# Mutating a minibinder against a DinB family protein

The target is a DinB family protein from Micromonosporaceae.

Target sequence: MDTTSLRQGYAELIAEARRGGFGQPPAGEWSAEQIIAHVAANDELLAETTEHVLSGNRRAYYNHDAVDTAKLTEIVAAHGNLEALTDWLEKTSSRLVELAGRLDEKMPTMVHTTIRDGDLTRVDQPWPWPRAIKVQAGHHLPAHLAQLRALRV

Starting binder sequence: MKVDWKNITDEEFQEVLKEIETASDEEIEEIFEAGKNLPVNQSEIIKMSVLWLALENRLFKREQ

Structure prediction before any mutation:
Amino acid sequence: MDTTSLRQGYAELIAEARRGGFGQPPAGEWSAEQIIAHVAANDELLAETTEHVLSGNRRAYYNHDAVDTAKLTEIVAAHGNLEALTDWLEKTSSRLVELAGRLDEKMPTMVHTTIRDGDLTRVDQPWPWPRAIKVQAGHHLPAHLAQLRALRV
Amino acid sequence: MKVDWKNITDEEFQEVLKEIETASDEEIEEIFEAGKNLPVNQSEIIKMSVLWLALENRLFKREQ
Repeated sequence: MDTTSLRQGYAELIAEARRGGFGQPPAGEWSAEQIIAHVAANDELLAETTEHVLSGNRRAYYNHDAVDTAKLTEIVAAHGNLEALTDWLEKTSSRLVELAGRLDEKMPTMVHTTIRDGDLTRVDQPWPWPRAIKVQAGHHLPAHLAQLRALRV
Repeated sequence: MKVDWKNITDEEFQEVLKEIETASDEEIEEIFEAGKNLPVNQSEIIKMSVLWLALENRLFKREQ
């Protein structure tokens, strides 16, 4: 599939993160570090799923480890700072872009997709996997870019 | 469909997801355009990602 928008979305997010200048988030919201940790951790889940799709193996996606605040706190602590997290994101996004470019948009693989939002399960069904990558590029990355910009002091 | 995205409950949101499966092409386009102006807080981003997945699935089914 075409990955132009996906690459552009990551480039914009990475450039914004590297500018720095982020303040404390509102109560109950993620910090800049947690936002970048979330995006990079989700890239690893998306890339793992995409590898299985390309290999013809069993296919499931579950977002929990990328949206669990306790997990994100551990990830932030392990990387130490926003610069290190952003360097990690550059690697995870480059891998996802490479894998996504090999997907067949016309004859898509269906992937059982489970999306949790706190205690609520919002999605628990098969999904055409290239469409999940289109959502990543067209909506998910732009939303996190806007979220990150809103933290700038 | 007319949706108050700022005040939508979780139950109302899950109903909107079901309604997308049978919505007209005009309704789908209205939701797509409305989504460009939605809020950026963390809890809304998960909901919005789910909304966009539902919209893309509806478009995929139309293309089949």

Every structure and binding effect described here is a computational prediction, not a measurement.

## Trial 1: Lys47Ala + Val50Thr

Let's talk about Lys47Ala + Val50Thr, which is predicted to hurt binding relative to the reference, the best design so far and at this point the starting binder. Both positions lie on the binder's third helix. Ala47 still touches the target's Arg122 and removes a like charge from beside it, but the binder's Asp10 loses its salt bridge to that arginine. Thr50 keeps valine's contacts with target residues Ile115, Arg122 and Val123, although its hydroxyl may be a poor match for this largely nonpolar patch. We keep neither mutation.

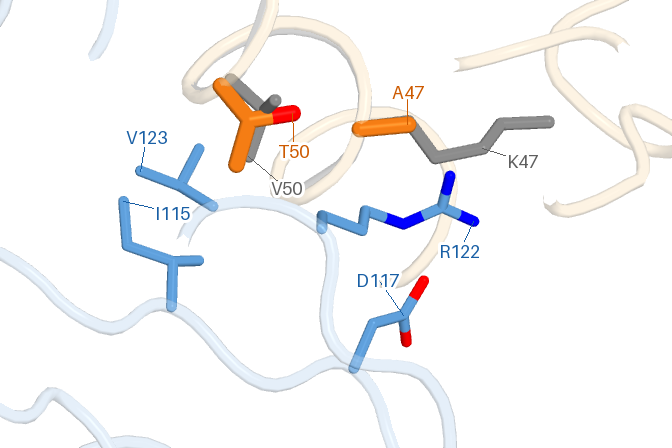
Val50Thr and Lys47Ala beside Ile115, Asp117, Arg122 and Val123, with old side chains gray, new ones orange and target residues blue. Throughout, dashed lines are the polar contacts of just the one model drawn; the text counts only contacts that most of the models share.

## Trial 2: Phe13Asp + Val40Trp + Lys47Trp

This variant's predicted affinity probably sinks below the reference. On the first helix, Asp13 trades phenylalanine's packing against the target's Arg122 for a salt bridge, while Trp47 packs on the same arginine. In the loop before the third helix, Trp40 meets the target's Ala143 where valine met Ala146, and the binder's Gln42 loses its backbone hydrogen bond to the target's Glu29. The new salt bridge evidently does not cover the combined cost, and the reference stands.

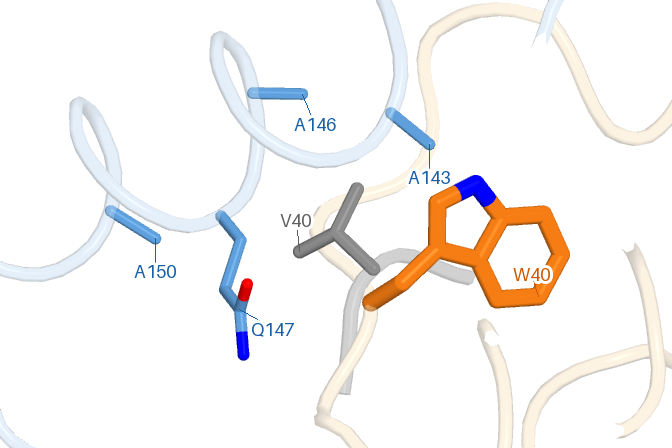
Val40Trp with target residues Ala143, Ala146, Gln147 and Ala150.

## Trial 3: Asp10Gln + Lys47Val

For the Asp10Gln + Lys47Val variant, computed affinity stays about level with the reference. Asp10 packed on the target's Leu120 and formed a salt bridge with Arg122. Gln10 instead packs on that arginine and hydrogen bonds to both it and the backbone of Thr121. Val47 also touches Arg122, without lysine's charge. Neutral hydrogen bonds may be standing in for the salt bridge, but the pair brings no gain and is not kept.

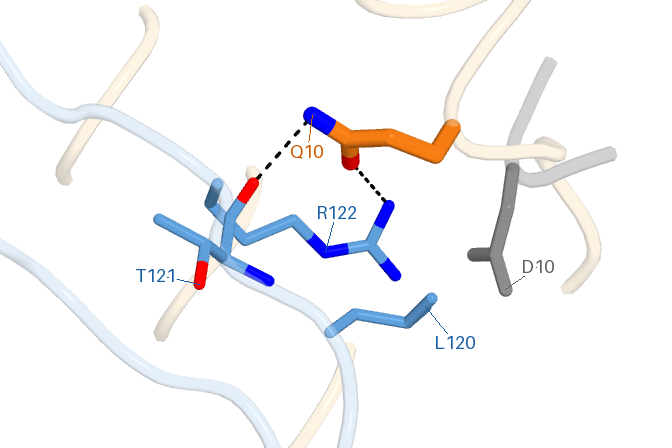
Asp10Gln with target residues Leu120, Thr121 and Arg122.

## Trial 4: Trp52Phe

Set against the reference, Trp52Phe shows superior predicted binding. Both rings, projecting from the third helix, pack on the target's Val135 and His139. Elsewhere the binder's Asn41 gains contact with the target's Glu29, while Gln42 loses its backbone bond to that glutamate and Val50 leaves the target's Arg122. These exchanges do not obviously explain the gain; the smaller ring may simply seat more easily. This variant becomes the reference.

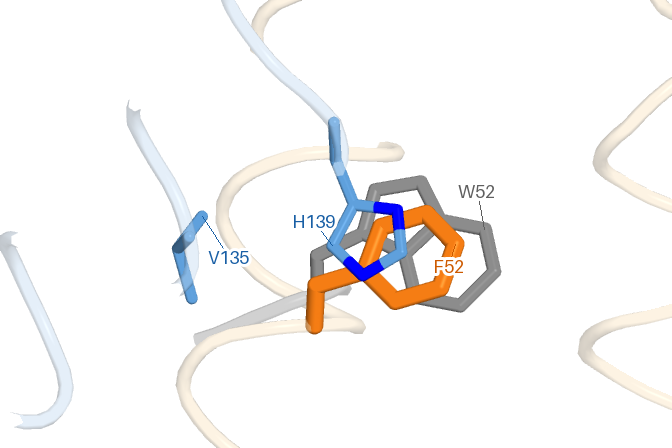
Trp52Phe with target residues Val135 and His139.

## Trial 5: Ile45Phe + Leu53Met + Asn57Gln

The modelled interface after these third-helix mutations is plausibly less stable than the reference's. Ile45 sat against the target's Ala143, His144 and Gln147; Phe45 keeps His144 but reaches toward Trp30, His38 and Val67. Met53 keeps the target's Trp127 but exchanges Ala132 and Val135 for Ile115 and Val123. Gln57 leaves Trp127 to hydrogen bond with the target's Gln125. The longer side chains seem to overshoot sites that suited the originals, though we cannot single one out. All are dropped.

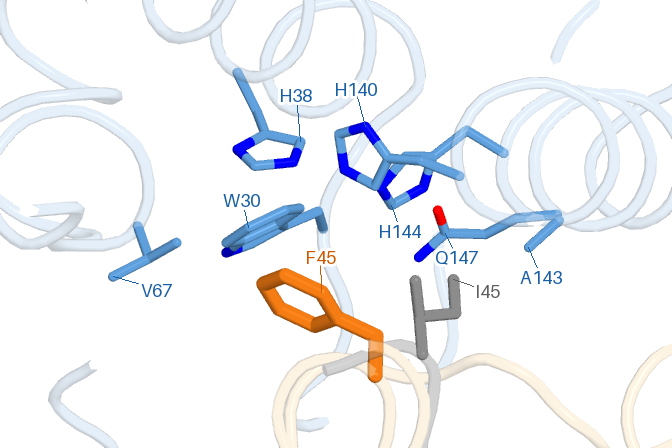
Ile45Phe with target residues Trp30, His38, Val67, His140, Ala143, His144 and Gln147.

## Trial 6: Leu53Ile

Now take Leu53Ile, which is predicted to hurt binding badly. Leucine fits among the target's Trp127, Ala132 and Val135. Isoleucine retains Trp127 and picks up Val123, but loses the alanine and Val135, and the binder's Asn57 comes off Trp127 too. The isomers are similarly hydrophobic, so shape is the likely issue: isoleucine branches next to the backbone, while leucine carries its bulk farther out. Methionine missed the same target residues in trial 5. Leu53 stays.

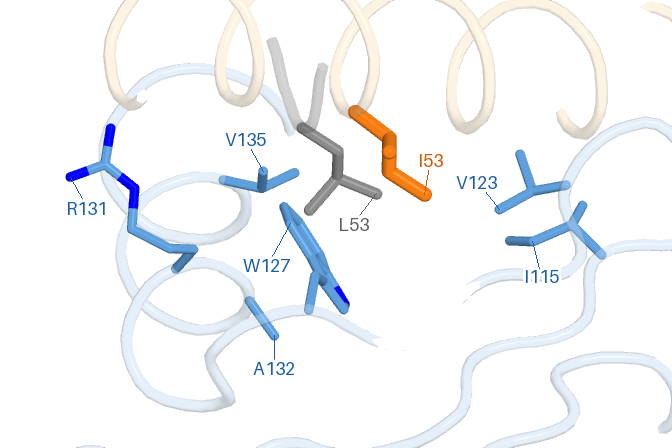
Leu53Ile with target residues Ile115, Val123, Trp127, Arg131, Ala132 and Val135.

## Trial 7: Ser43Thr + Ile46Leu

The Ser43Thr + Ile46Leu variant's computed affinity probably rises above the reference. Early in the third helix, Thr43 gives up serine's hydrogen bond to the target's Asp117 and only grazes it. Leu46 keeps isoleucine's contact with Asp117 and extends to the target's Ile115. The binder's Gln14 and Gln42 also gain hydrogen bonds to the target backbone, at Arg122 and Gly28 respectively. The added nonpolar packing is a reasonable explanation, although the mutations are not tested separately. Both enter the reference.

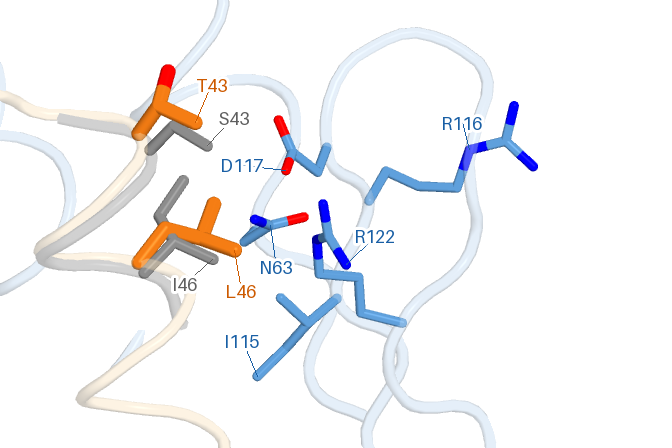
Ile46Leu and Ser43Thr with target residues Asn63, Ile115, Arg116, Asp117 and Arg122.

## Trial 8: Gln42Lys + Met48Ala + Ser49Tyr

For this variant, predicted affinity rises relative to the reference. Like glutamine, Lys42 packs on the target's Glu29 and Trp30 and hydrogen bonds to the Gly28 backbone. It loses the bond to the Trp30 backbone, but its own backbone now bonds to Glu29.

Farther along the helix, Ala48 gives up methionine's contact with the target's His139. Ser49 only brushed the target, whereas Tyr49 packs against its Ile115, Val135 and His140, and the binder's Glu56 gains packing on the target's Lys134. The tyrosine plausibly fills space that serine left empty, but the credit belongs to the set, which becomes the reference.

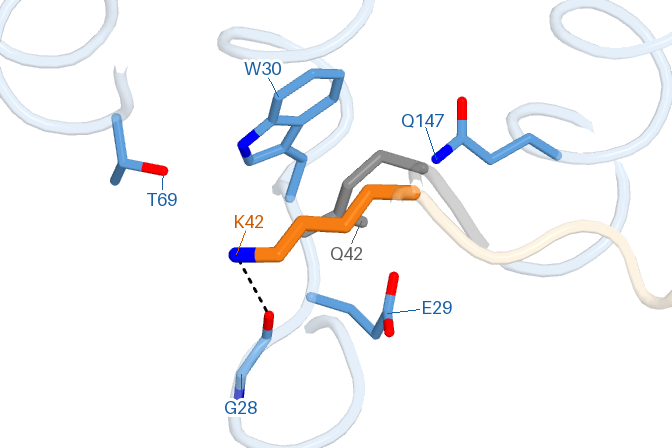
Gln42Lys with target residues Gly28, Glu29, Trp30, Thr69 and Gln147.

## Trial 9: Asn41Thr + Lys47Ile + Asn57Leu

Compared with the reference, this variant's modelled binding is essentially indistinguishable. Thr41, in the loop, still packs on the target's Glu29, and Ile47 on its Arg122. Leu57 keeps asparagine's contact with the target's Trp127 and adds Pro128, nonpolar neighbours that should suit leucine. Against that, the binder's Val50 leaves the target's Arg122, and Glu56 loses its packing and salt bridge with the target's Lys134. Gains and losses may cancel, and the reference is unchanged.

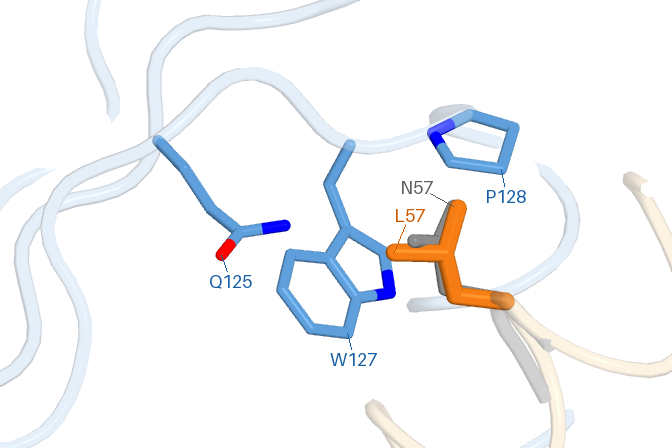
Asn57Leu with target residues Gln125, Trp127 and Pro128.

## Trial 10: Ile45Arg + Phe52Gln

The predicted interface after Ile45Arg + Phe52Gln is plausibly far less stable. No reliable binding pose emerges, so we can reason only from the old contacts. Ile45 packed on the target's Ala143, His144 and Gln147, and Phe52 on its Val135 and His139. Burying a charge and an amide at those sites would probably cost more in lost hydration than it returns. The pair is discarded.

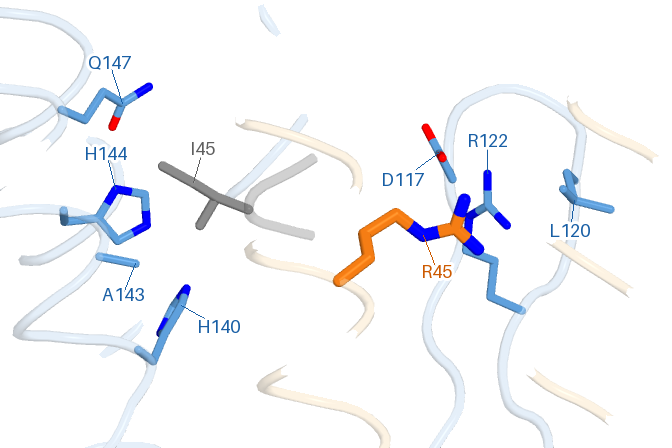
Ile45Arg, with the variant laid onto the earlier design's pose, beside target residues Asp117, Leu120, Arg122, His140, Ala143, His144 and Gln147.

## Trial 11: Ser24Pro

Let's turn to Ser24Pro, which is predicted to leave binding about the same. Position 24 lies in a binder loop, and neither serine nor proline makes lasting contact with the target. Proline restricts the backbone, but this loop apparently accommodates it without consequence for the interface. The reference keeps serine.

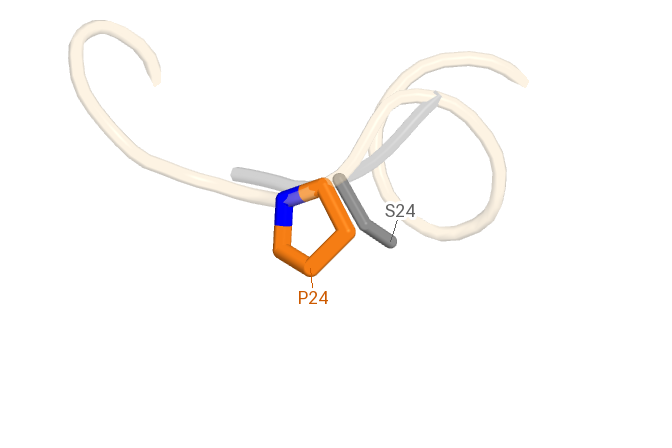
Ser24Pro, with no target residue close enough to be drawn.

## Trial 12: Lys47Ile

The Lys47Ile variant's predicted affinity probably sinks far below the reference. Lysine packed on the target's Arg122, but now the binder shifts its pose and Ile47 merely skims the target's His139 and Ala143. The binder's Phe32 gains contact with His139, while Asn41 loses the target's Glu29. The same mutation was tolerated in trial 9, alongside Asn41Thr + Asn57Leu, so its effect seems to depend on context. The contacts do not reveal why the pose moves here. Lys47 stays.

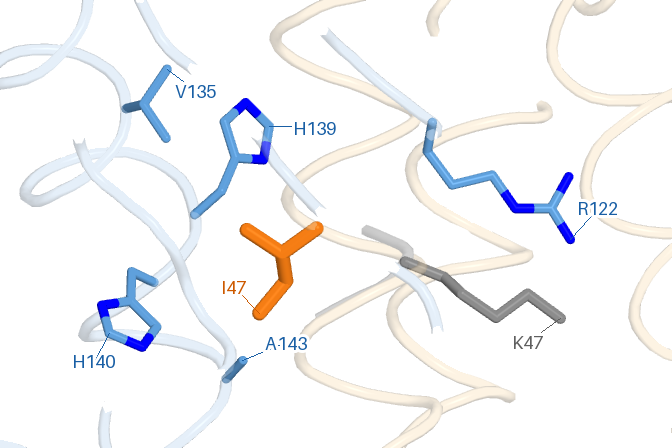
Lys47Ile with target residues Arg122, Val135, His139, His140 and Ala143.

## Trial 13: Phe13Gln

For the Phe13Gln variant, computed affinity falls sharply relative to the reference. Glutamine hydrogen bonds to the target's Arg122, where phenylalanine packed against it. The binder's Asp10 also loses the target's Leu120, and Glu56 loses its hold on the target's Lys134. An aromatic ring offers arginine a broad surface and possibly a cation–π interaction, which an exposed polar bond may not replace. That reading also fits Phe13Asp in trial 2. We keep Phe13.

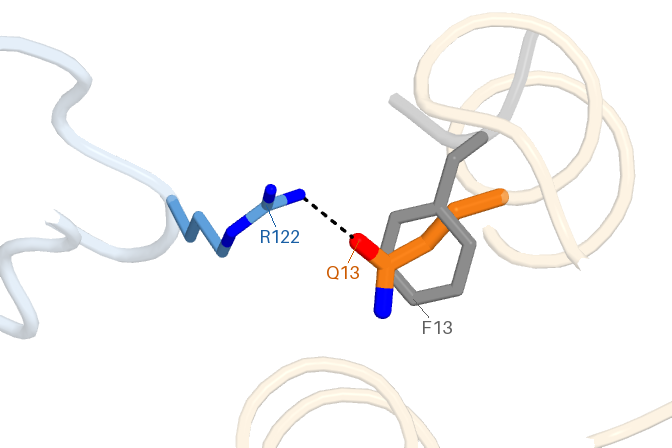
Phe13Gln with the target's Arg122.

## Trial 14: Lys42Leu

Set against the reference, Lys42Leu shows far inferior predicted binding. Leucine retains the backbone bond to the target's Glu29 and the contact with Trp30, but loses the packing on Glu29 and the hydrogen bond to the Gly28 backbone. The binder's neighbouring Val40 and Asn41 lose the target's Gln147 and Glu29, respectively. Lysine and the original glutamine can both donate a side-chain hydrogen bond to this target loop; leucine cannot, which probably loosens this end of the helix. Lys42 stays.

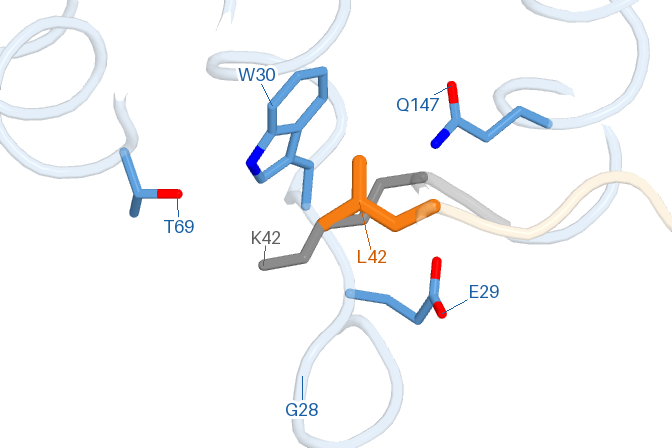
Lys42Leu with target residues Gly28, Glu29, Trp30, Thr69 and Gln147.

## Trial 15: Lys47Trp + Phe60Ser

After Lys47Trp + Phe60Ser, the modelled interface is plausibly much less stable than the reference's. The binder has no dependable placement. Phe60, late in the third helix, had packed on the target's Pro108, Pro128 and Arg131, a surface that serine is too small to cover. Trp47 meanwhile puts a bulky ring where lysine met the target's Arg122. Either could be responsible, and neither is kept.

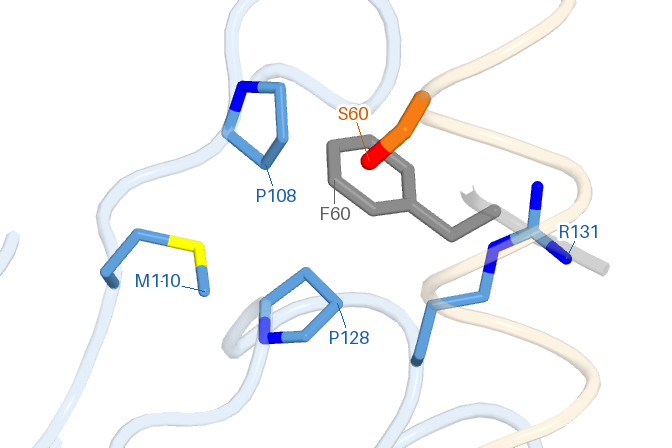
Phe60Ser, with the variant laid onto the earlier design's pose, beside target residues Pro108, Met110, Pro128 and Arg131.

## Trial 16: Phe52Tyr + Glu56Gln

Consider Phe52Tyr + Glu56Gln, which is predicted to hurt binding. Tyr52 keeps the ring's contacts with the target's Val135 and His139. Gln56 still packs on the target's Arg131 and Val135, but glutamate's salt bridges with Arg131 and Lys134 give way to a hydrogen bond with the arginine. Losing a negative charge beside these basic residues is the likelier cost, though the tyrosine hydroxyl may contribute. The reference stands.

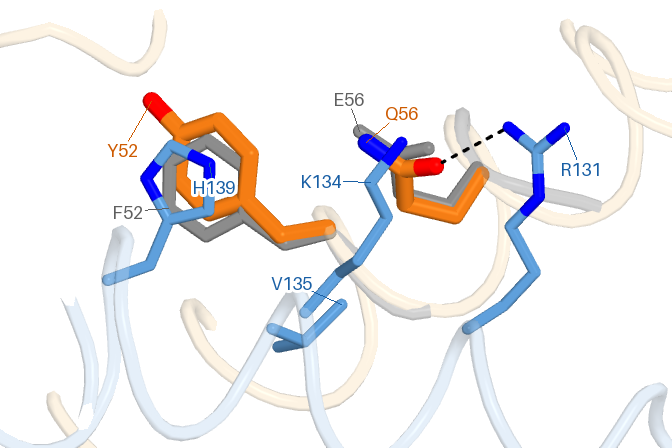
Glu56Gln and Phe52Tyr with target residues Arg131, Lys134, Val135 and His139.

## Trial 17: Lys47Tyr

The Lys47Tyr variant's computed affinity probably drops far below the reference. Lysine's packing on the target's Arg122 gives way to a model with no trustworthy pose, so contacts cannot explain the loss. A rigid ring may be harder to accommodate here than a flexible chain, consistent with the poor showing of both variants containing Trp47. Lysine is retained.

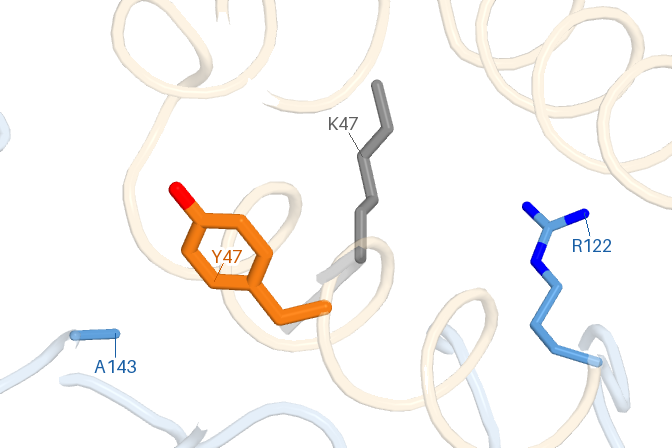
Lys47Tyr with target residues Arg122 and Ala143.

## Trial 18: Glu56Pro

For Glu56Pro, predicted affinity falls steeply relative to the reference, and the pose is left uncertain. Glutamate packed on the target's Arg131, Lys134 and Val135 and formed salt bridges with the basic pair. Proline removes that charge and, lacking a backbone NH, probably also distorts the helix that carries most of the interface. Glu56 stays.

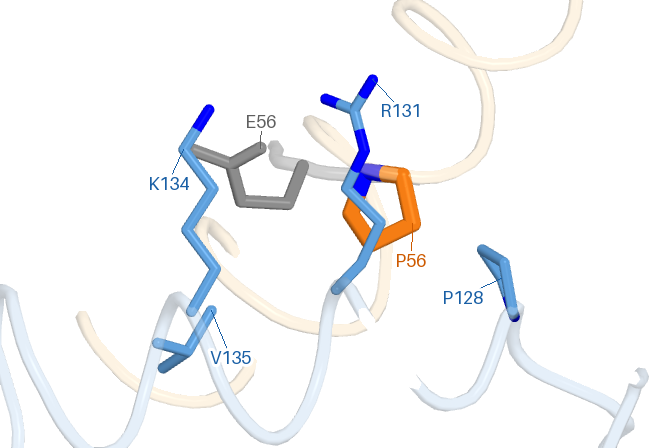
Glu56Pro, with the variant laid onto the earlier design's pose, beside target residues Pro128, Arg131, Lys134 and Val135.

## Trial 19: Lys42Tyr + Phe52Thr

Set against the reference, Lys42Tyr + Phe52Thr is much inferior in modelled binding. Tyr42 packs on the target's Trp30 and Val67 but loses lysine's hydrogen bonds with Gly28 and Glu29. Thr52 still touches the target's Val135 and His139, with much less surface than a ring offers. Both changes could plausibly weaken the fit, and neither is kept.

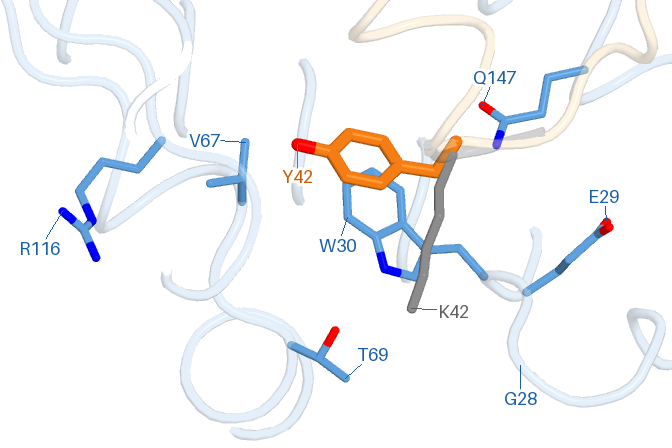
Lys42Tyr with target residues Gly28, Glu29, Trp30, Val67, Thr69, Arg116 and Gln147.

## The final design

The best design overall comes from trial 8 and carries Gln42Lys + Ser43Thr + Ile46Leu + Met48Ala + Ser49Tyr + Trp52Phe. It is predicted to bind far better than the starting binder, with a confidently modelled interface.

Final binder sequence: MKVDWKNITDEEFQEVLKEIETASDEEIEEIFEAGKNLPVNKTEILKAYVLFLALENRLFKREQ

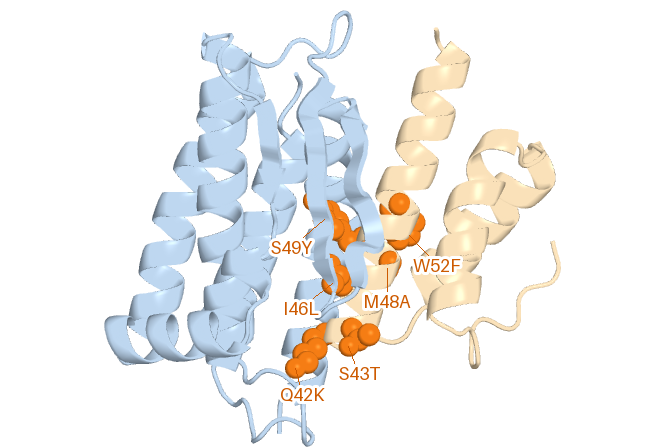
The whole final complex, with the target pale blue, the binder pale orange and the side chains that differ from the start as orange spheres.

## What this target wants from a binder

The predictions favor an unbroken third helix with a closely fitted hydrophobic face. The best-supported choices are Phe52 against the target's Val135 and His139, and Leu53 among its Trp127, Ala132 and Val135. Leu46 and Tyr49 both reach the target's Ile115, though each arrived with other mutations. The binder's Ile45, Val50 and Phe60 complete this face and were replaced only in combinations that did worse.

Around that core, the models favor a long hydrogen-bond donor at binder position 42 for the target's Gly28 backbone, and glutamate at 56 for its Arg131 and Lys134, with the binder's Glu63 also pairing with Arg131. At the target's Arg122, they favor an aromatic Phe13, supported by polar groups at binder positions 10 and 14. Lys47 is the safest choice there despite its like charge, since no variant replacing it improved on the reference.

The predictions argue against exchanging packed rings for polar side chains, branching next to the backbone at binder position 53, removing the donor at 42, placing a ring at 47 or putting proline at 56. A new hydrogen bond or salt bridge should not be expected to make up for lost packing.